# Designing a nanobody against sporulation protein SsgA

The target is sporulation protein SsgA from Frankiaceae.

Target sequence: MTIRHDCVAAELTVRLVQPGGPPLPLAARIRYEQDDPFAVTVDFHTGPDSMVTWTFARDLLRDGVDAPSGEGDVQVWPAKLGGGPVSLEVSSPSGHALFELPRQKVVAFLERTYAAVPLDTESRHFDVEAFLSTLTGLGPEG

Starting nanobody, numbered sequentially along the chain: DVQLVESGGGLVQPGGSLRLSCAASESLLRIKLMAWYRQGPGEQRELVAVISGMGVTDYADSVKGRFTISRDNAKNMVYLLMSNLRPEDTAVYYCNRSPKSPWGQGTQVTVSS

Co-folded model of the target and the binder:
């Protein structure tokens, strides 16, 4: 385990949108780690010993602040064209969930991540050749 | 790439109604979120309505209460029902999942004053 000086994190109160009921407030933590520079992670605290974690592209979140953005099981869009929260919809084989994230905290978090690892510099923090070596080493020796 | 075909536009009088359709080349169950955008003469393209994979809808303030977005996953169709149309609703209307995805041809809506 390493101590990360450039780990960016923020605590959020998010709202889980429920059919036929008021939104349920949940504690969440959003984080960005310099050694995984293309991704952000959200930990949703769903109970005393229960947590659900989602990892997705930083640029998906950035784009979703201002316009619909989505890749596969993660969709992000600005409620009320930016006059409201940032909506995050996640899907899995077991179900779907819609969260409303506080807009100002998401924007501030993203600003901190881009101060640490600026746009278009992410590859300098990710060792693509090391990653690919783990994949290519699985094949037969030619 | 998902191909999207918009239809249902036309000329309508103020106060009239029109239903736009969007046919998707891939399953809406895989695509999930869909949105309608519009671009008026000399204007930037703007988000009008969103429908999520769960069916949650959201609207621009300028159209709330007059427009209804819906989806039919079995038919791979997204719709925009426009009621009480106004001249400022005149635009080319597009459906898309995100602004980074390729755009279709759109469908022209003209509200004559």
């Amino acid at each position: 385990m390493t101590i990360r000086h450039d780990c960016v994190a923020a605590e959020l109160t998010v709202r889980l949108v429920q059919p036929g009921g008021p939104p349920l407030p949940l504690a969440a933590r959003i984080r960005y780690e310099q050694d995984d520079p293309f991704a952000v992670t959200v930990d949703f605290h769903t109970g005393p010993d229960s947590m659900v974690t989602w990892t997705f592209a930083r640029d998906l979140l950035r784009d979703g602040v201002d316009a619909p953005s989505g890749e596969g099981d993660v969709q992000v869009w600005p409620a009320k064209l930016g006059g409201g929260p940032v909506s995050l919809e996640v899907s899995s084989p077991s179900g779907h969930a819609l969260f409303e994230l506080p807009r100002q905290k998401v924007v501030a978090f993203l600003e901190r991540t881009y101060a640490a690892v600026p746009l278009d510099t992410e590859s300098r923090h990710f060792d693509v050749e090391a990653f690919l070596s783990t994949l290519t080493g699985l094949g037969p020796e030619g | 790439d998902v191909q999207l075909v918009e239809s249902g536009g036309g000329l309508v009088q103020p106060g009239g109604s029109l239903r736009l359709s969007c046919a998707a080349s891939e399953s809406l169950l895989r695509i999930k979120l869909m949105a309608w955008y519009r671009q008026g003469p000399g204007e930037q393209r703007e988000l009008v309505a969103v429908i999520s994979g769960m069916g949650v809808t959201d609207y621009a303030d300028s159209v709330k209460g007059r427009f209804t977005i819906s989806r039919d996953n079995a038919k791979n169709m997204v719709y925009l029902l426009m009621s009480n149309l106004r001249p400022e609703d005149t635009a080319v209307y597009y459906c898309n999942r995100s602004p980074k995805s390729p755009w279709g041809q759109g469908t022209q809506v003209t509200v004559s004053s």

All structures and binding changes here are computed predictions, not experimental observations.

## V50I and S98T

Problem: Is a candidate with V50I in CDR2 and S98T in CDR3 expected to keep, gain or lose binding?

Solution: It is likely to gain binding. The binder's Val50 rests against target Trp77, and the longer Ile50 also reaches Leu81. Thr98 settles against target Pro68 and Ser69, which serine only grazed. Each adds one carbon, probably filling space, though their effects cannot be separated. This becomes the parent sequence.

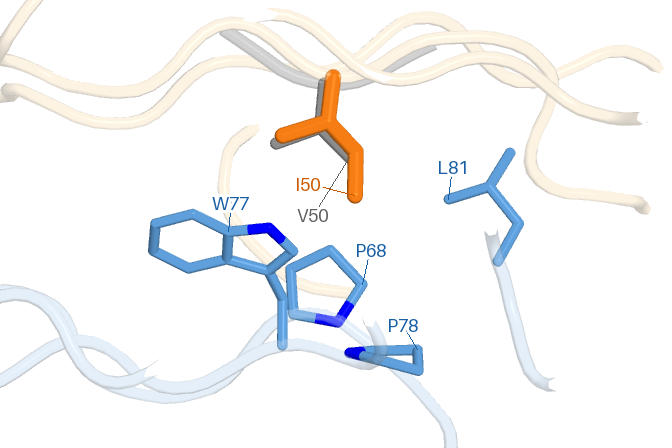
V50I beside target Trp77 and Leu81, with the old side chain gray, the new one orange and target residues blue. Each close-up shows one of several predicted models, with close polar atoms joined by dashes; some don't hold up in repeat predictions, and the text doesn't count them.

## S52N and V56Y

Problem: What is the predicted binding consequence of S52N and V56Y, both in CDR2?

Solution: Reduced binding. The binder's Ser52 touches target Trp77 and hydrogen-bonds to Glu89, whereas Asn52 merely rests against Glu89. Tyr56 meets target Leu98, as valine did. Binder Gly53 and Met54 also lose their backbone hydrogen bonds to Glu89, suggesting that the bulkier pair displaces the loop.

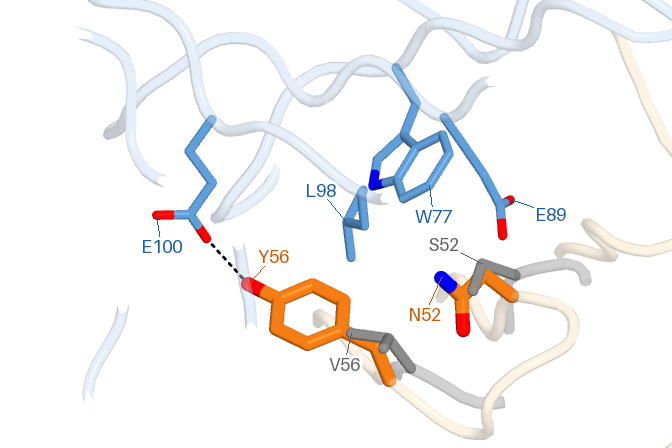
S52N and V56Y with target Trp77, Glu89 and Leu98.

## P99G and K100Y

Problem: Is a candidate with P99G and K100Y in CDR3 predicted to outperform the parent sequence?

Solution: No, it underperforms badly, and its placement on the target is uncertain. In the parent sequence, Pro99 lies against target Ala67 and Pro68, while Lys100 forms a salt bridge with Asp63 despite the like-charged Arg62 nearby. Losing proline's rigidity or lysine's charge could each be costly.

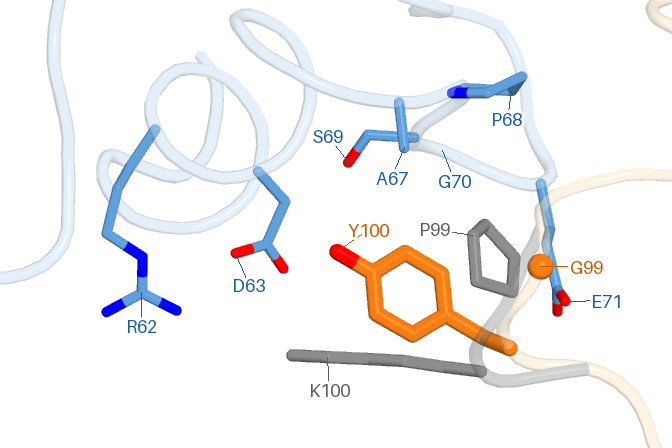
P99G and K100Y, laid onto the earlier design's pose, near target Arg62, Asp63, Ala67 and Pro68.

## I31A

Problem: Is I31A in CDR1 predicted to be beneficial, detrimental or neutral?

Solution: Detrimental. The binder's Ile31 makes a backbone hydrogen bond to target Gln75, while Ala31 only brushes Gln75 and His96. Neighboring Lys32 trades its salt bridge with target Asp73 for a hydrogen bond to the Glu71 backbone. Alanine offers the same backbone groups, so isoleucine may help indirectly by positioning the loop.

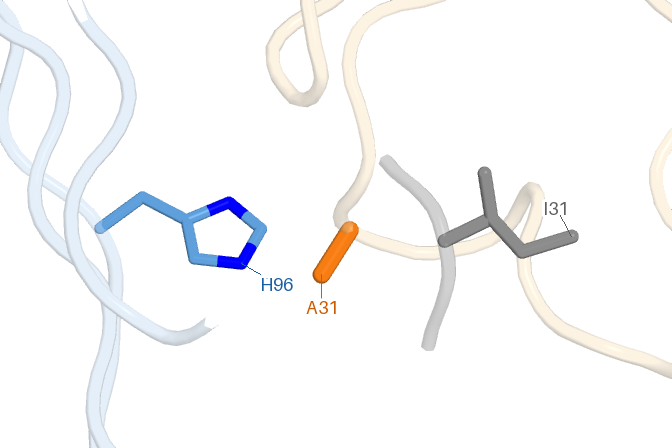
I31A near target His96, with the old binder laid onto the new pose.

## L33I

Problem: Should we expect L33I in CDR1 to keep, gain or lose binding?

Solution: It is likely to lose binding. Like leucine, the binder's Ile33 contacts target Pro68 and Trp77, but its backbone hydrogen bond to Gln75 gives way to simple contact. Binder Ser52 and Gly53 lose their hydrogen bonds to target Glu89, although Lys32 gains one to Ser91. Branching closer to the backbone may shift how the loops sit.

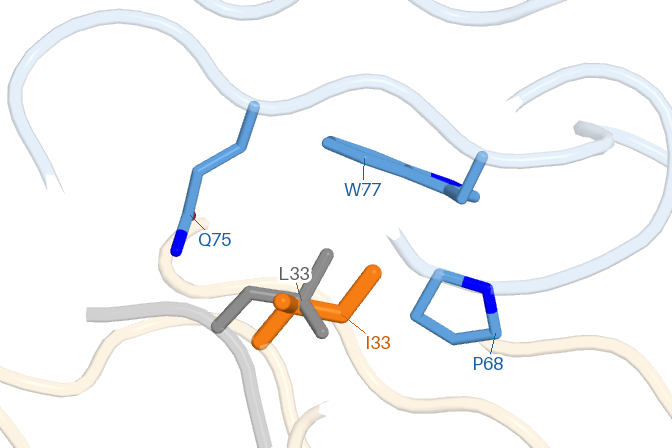
L33I with target Pro68, Gln75 and Trp77.

## K32P and K100I

Problem: How do K32P in CDR1 and K100I in CDR3 affect modelled binding?

Solution: Binding is greatly reduced, and no reliable arrangement of the complex emerges. In the parent sequence, Lys32 pairs with target Asp73 and touches Ser91, while Lys100 pairs with Asp63. Neither new residue can form a salt bridge, and proline also constrains the backbone. Either replacement could be responsible.

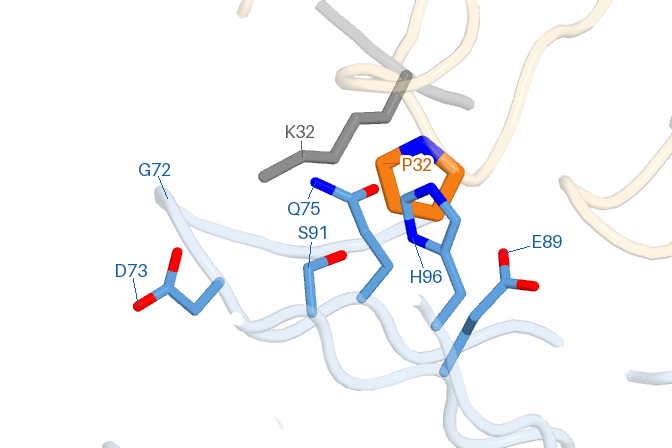
K32P near target Asp73, Gln75 and Ser91.

## K32I and L33W

Problem: Is a candidate with K32I and L33W in CDR1 expected to bind better than the parent sequence?

Solution: No, it falls far short, with no dependable binding position. Isoleucine cannot reproduce the salt bridge from binder Lys32 to target Asp73. Tryptophan may also be too broad for the space that binder Leu33 occupies between target Pro68 and Trp77.

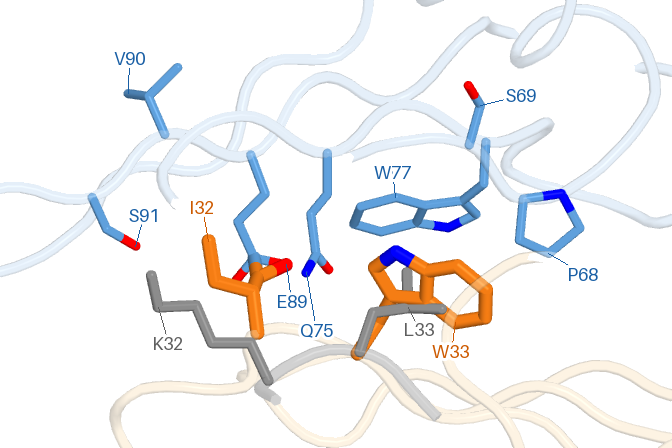
K32I and L33W with target Pro68, Gln75, Trp77 and Ser91.

## D58T and Y59M

Problem: Which label fits the prediction for D58T and Y59M in CDR2: beneficial, detrimental or neutral?

Solution: Beneficial. The binder's Asp58 hydrogen-bonds to the backbone of target Lys80 and Leu81. Thr58 bonds to the Ala79 backbone instead and nestles against all of these residues. Its hydroxyl and methyl groups may suit this partly hydrophobic loop better than a charge does. Met59, like tyrosine, only skims target Leu81, so the contacts point toward Thr58 without isolating it. Both replacements enter the parent sequence.

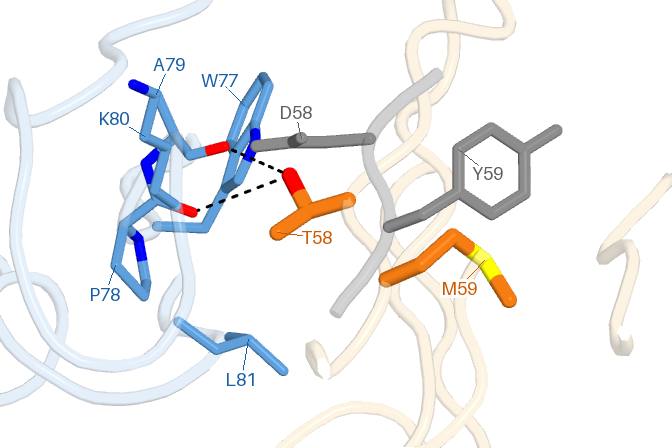
D58T and Y59M beside target Ala79, Lys80 and Leu81.

## I31R and P99I

Problem: With I31R in CDR1 and P99I in CDR3, is binding expected to hold, rise or fall?

Solution: It is likely to fall sharply. The binder's Arg31 adds hydrogen bonds to target His96 and Gln75, where Ile31 now makes only a glancing contact. However, Ile99 gives up proline's contact with target Ala67 and just grazes Pro68, and binder Lys32 loses its bonds to Gly72 and Asp73. The new bonds apparently cannot offset the disturbance.

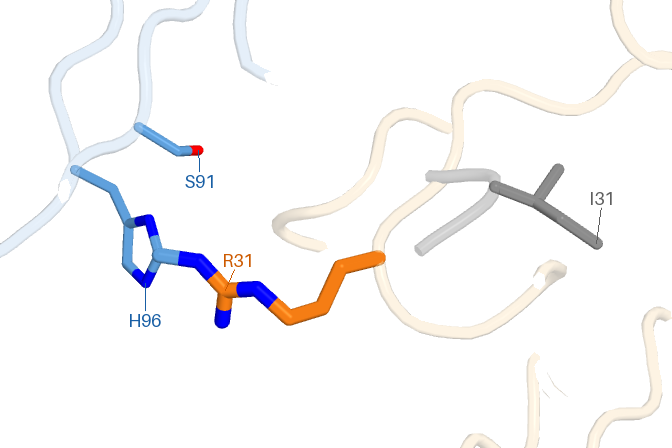
I31R near target Ser91 and His96, with the old binder laid onto the new pose.

## I50R and T98N

Problem: What do I50R in CDR2 and T98N in CDR3 mean for computed binding?

Solution: Much weaker binding. The binder's Ile50 fits against target Pro68, Trp77 and Pro78. Arg50 keeps Trp77 and hydrogen-bonds to the Pro78 backbone, but loses Pro68, as does the binder's framework Leu47. Asn98 loses touch with target Ser69. A long, charged side chain at position 50 probably fits poorly among these nonpolar rings.

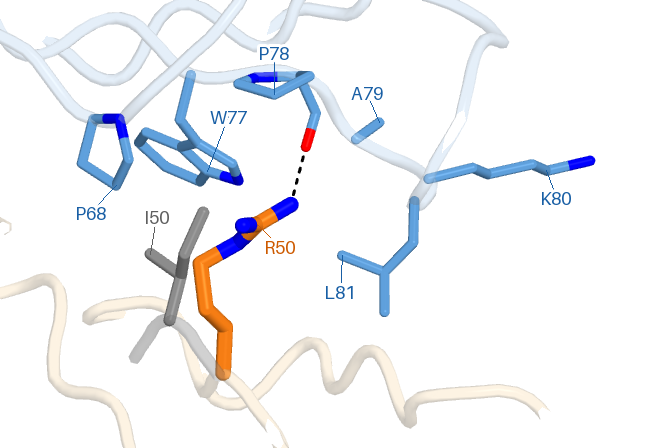
I50R with target Pro68, Trp77 and Pro78.

## S52M and P99R

Problem: Are S52M in CDR2 and P99R in CDR3 predicted to improve on the parent sequence?

Solution: No, the candidate does far worse and cannot be placed with confidence. Methionine may crowd the space that binder Ser52 occupies beside target Trp77 and Glu89. Arginine removes the rigid ring that binder Pro99 sets against target Ala67. The blame cannot be divided between them.

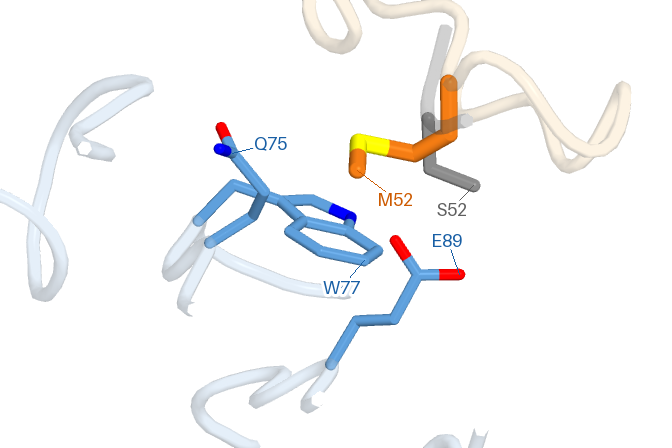
S52M with target Gln75, Trp77 and Glu89.

## I50R and M59V

Problem: Are I50R and M59V in CDR2 expected to be beneficial, detrimental or neutral?

Solution: Strongly detrimental. Binder Arg50 again bonds to the target's Pro78 backbone while it and Leu47 lose Pro68. Binder Lys32 loses its salt bridge to Asp73, as it did with I50R and T98N. Val59 has no lasting target contact, but methionine had little to lose. Similar damage with different partners makes Arg50 the likely cause.

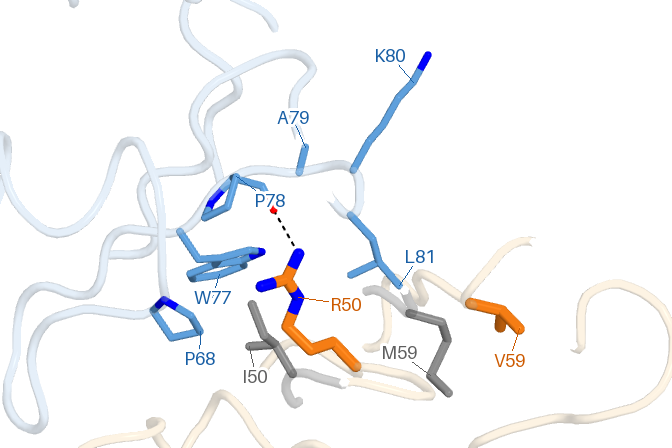
I50R and M59V near target Pro68, Trp77, Pro78 and Leu81.

## L33Y and P99V

Problem: Is a candidate with L33Y in CDR1 and P99V in CDR3 likely to keep, gain or lose binding?

Solution: It is likely to lose a great deal, and its docking is unresolved. Tyrosine puts a rigid ring where binder Leu33 meets target Pro68, Gln75 and Trp77, while valine replaces the proline facing Ala67. Both changes resemble parts of earlier poor candidates, so either could be at fault.

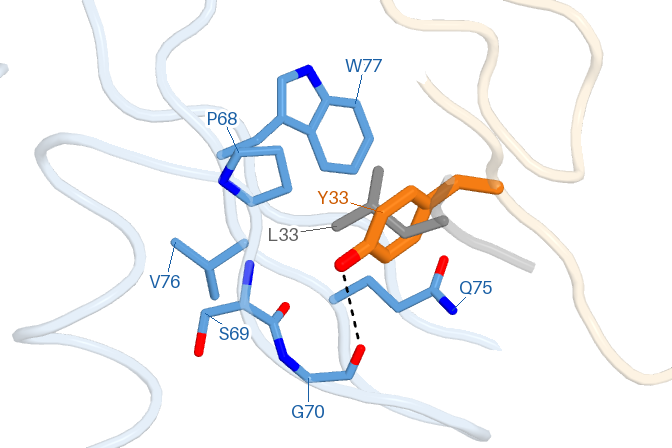
L33Y with target Pro68, Gln75 and Trp77.

## I31Y and G53H

Problem: What is the predicted effect on binding of I31Y in CDR1 and G53H in CDR2?

Solution: Reduced binding. Binder Tyr31 finds no steady partner, losing even isoleucine's light touch on target Gln75. His53 hydrogen-bonds to target Glu89 through its side chain, where glycine used its backbone. Binder Ser52 loses its bond to Glu89, and Arg97 its salt bridge to Glu71. The added bulk may nudge the nanobody out of position.

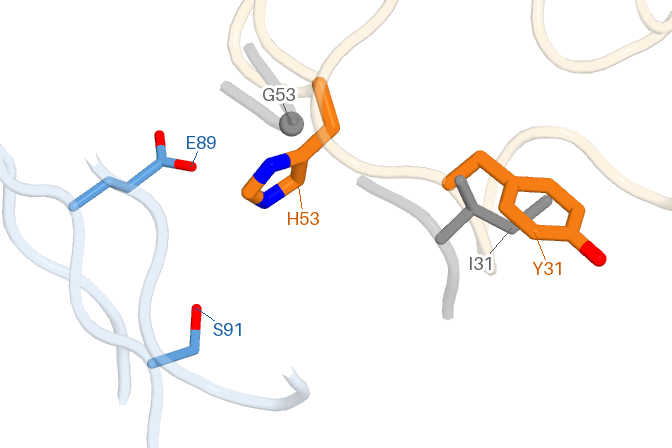
I31Y and G53H near target Glu89 and Ser91.

## L33R

Problem: Is L33R in CDR1 predicted to outperform the parent sequence?

Solution: Yes, it outperforms. Binder Arg33 retains leucine's contacts with target Pro68, Gln75 and Trp77. It adds hydrogen bonds to the backbones of Ser69, Gly70 and Val76, and bonds to Gln75 through its own backbone. Its flexible stem seems to stand in for leucine while its tip reaches the target's carbonyl oxygens. This apparently outweighs losses elsewhere, including the bond from binder Ser52 to target Glu89. The replacement is kept.

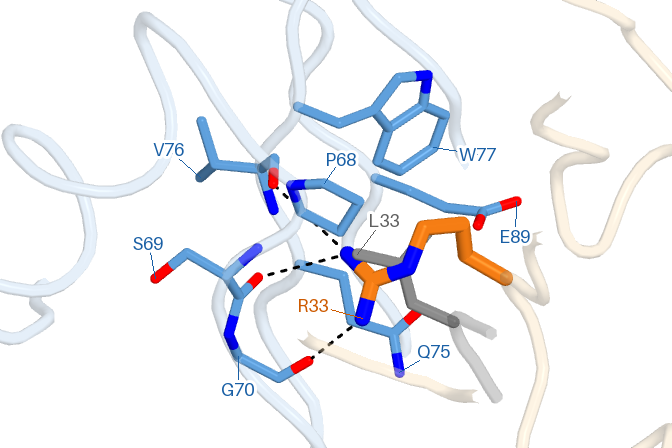
L33R with target Pro68, Ser69, Gly70, Gln75, Val76 and Trp77.

## What SsgA wants from a binder

The best design carries L33R, V50I, D58T, Y59M and S98T. It is predicted to bind far better than the starting nanobody, with a confidently modelled interface.

Final sequence: DVQLVESGGGLVQPGGSLRLSCAASESLLRIKRMAWYRQGPGEQRELVAIISGMGVTTMADSVKGRFTISRDNAKNMVYLLMSNLRPEDTAVYYCNRTPKSPWGQGTQVTVSS

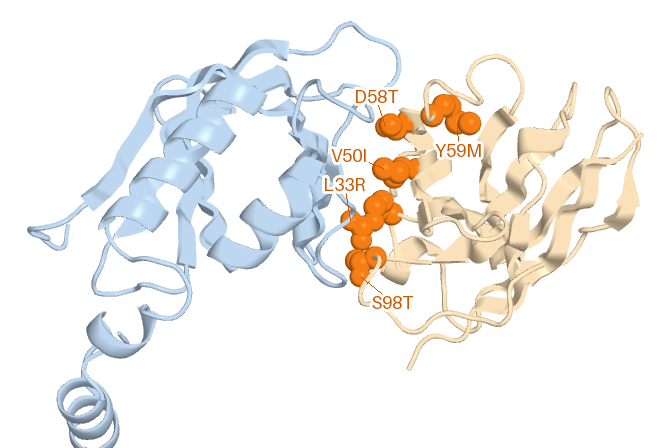
The whole final complex, with the target pale blue, the binder pale orange and side chains that differ from the start as orange spheres.

The predictions favor close packing around target Pro68 and Trp77, combined with hydrogen bonds to the nearby backbone. Arginine at binder position 33 supplies both, while Leu47 and Ile50 provide hydrophobic contact. Threonine appears to suit position 58, against target Ala79 to Leu81, and position 98, against Pro68 and Ser69.

They also favor keeping binder Ser52 and Gly53 small, so the CDR2 backbone can reach target Glu89 while Met54 and Val56 cover Leu98. Ile31, Lys32 and Pro99 look worth retaining, as do the positive charges of binder Arg97 and Lys100, opposite target Glu71 and Asp63.

The choices to avoid in these models are alanine at binder position 31, isoleucine or aromatic rings at 33, arginine at 50, bulk at 52 or 53, and the loss of Pro99 or either interface lysine. Only I31A and L33I among these were tried alone, so the other warnings are inferences from paired replacements.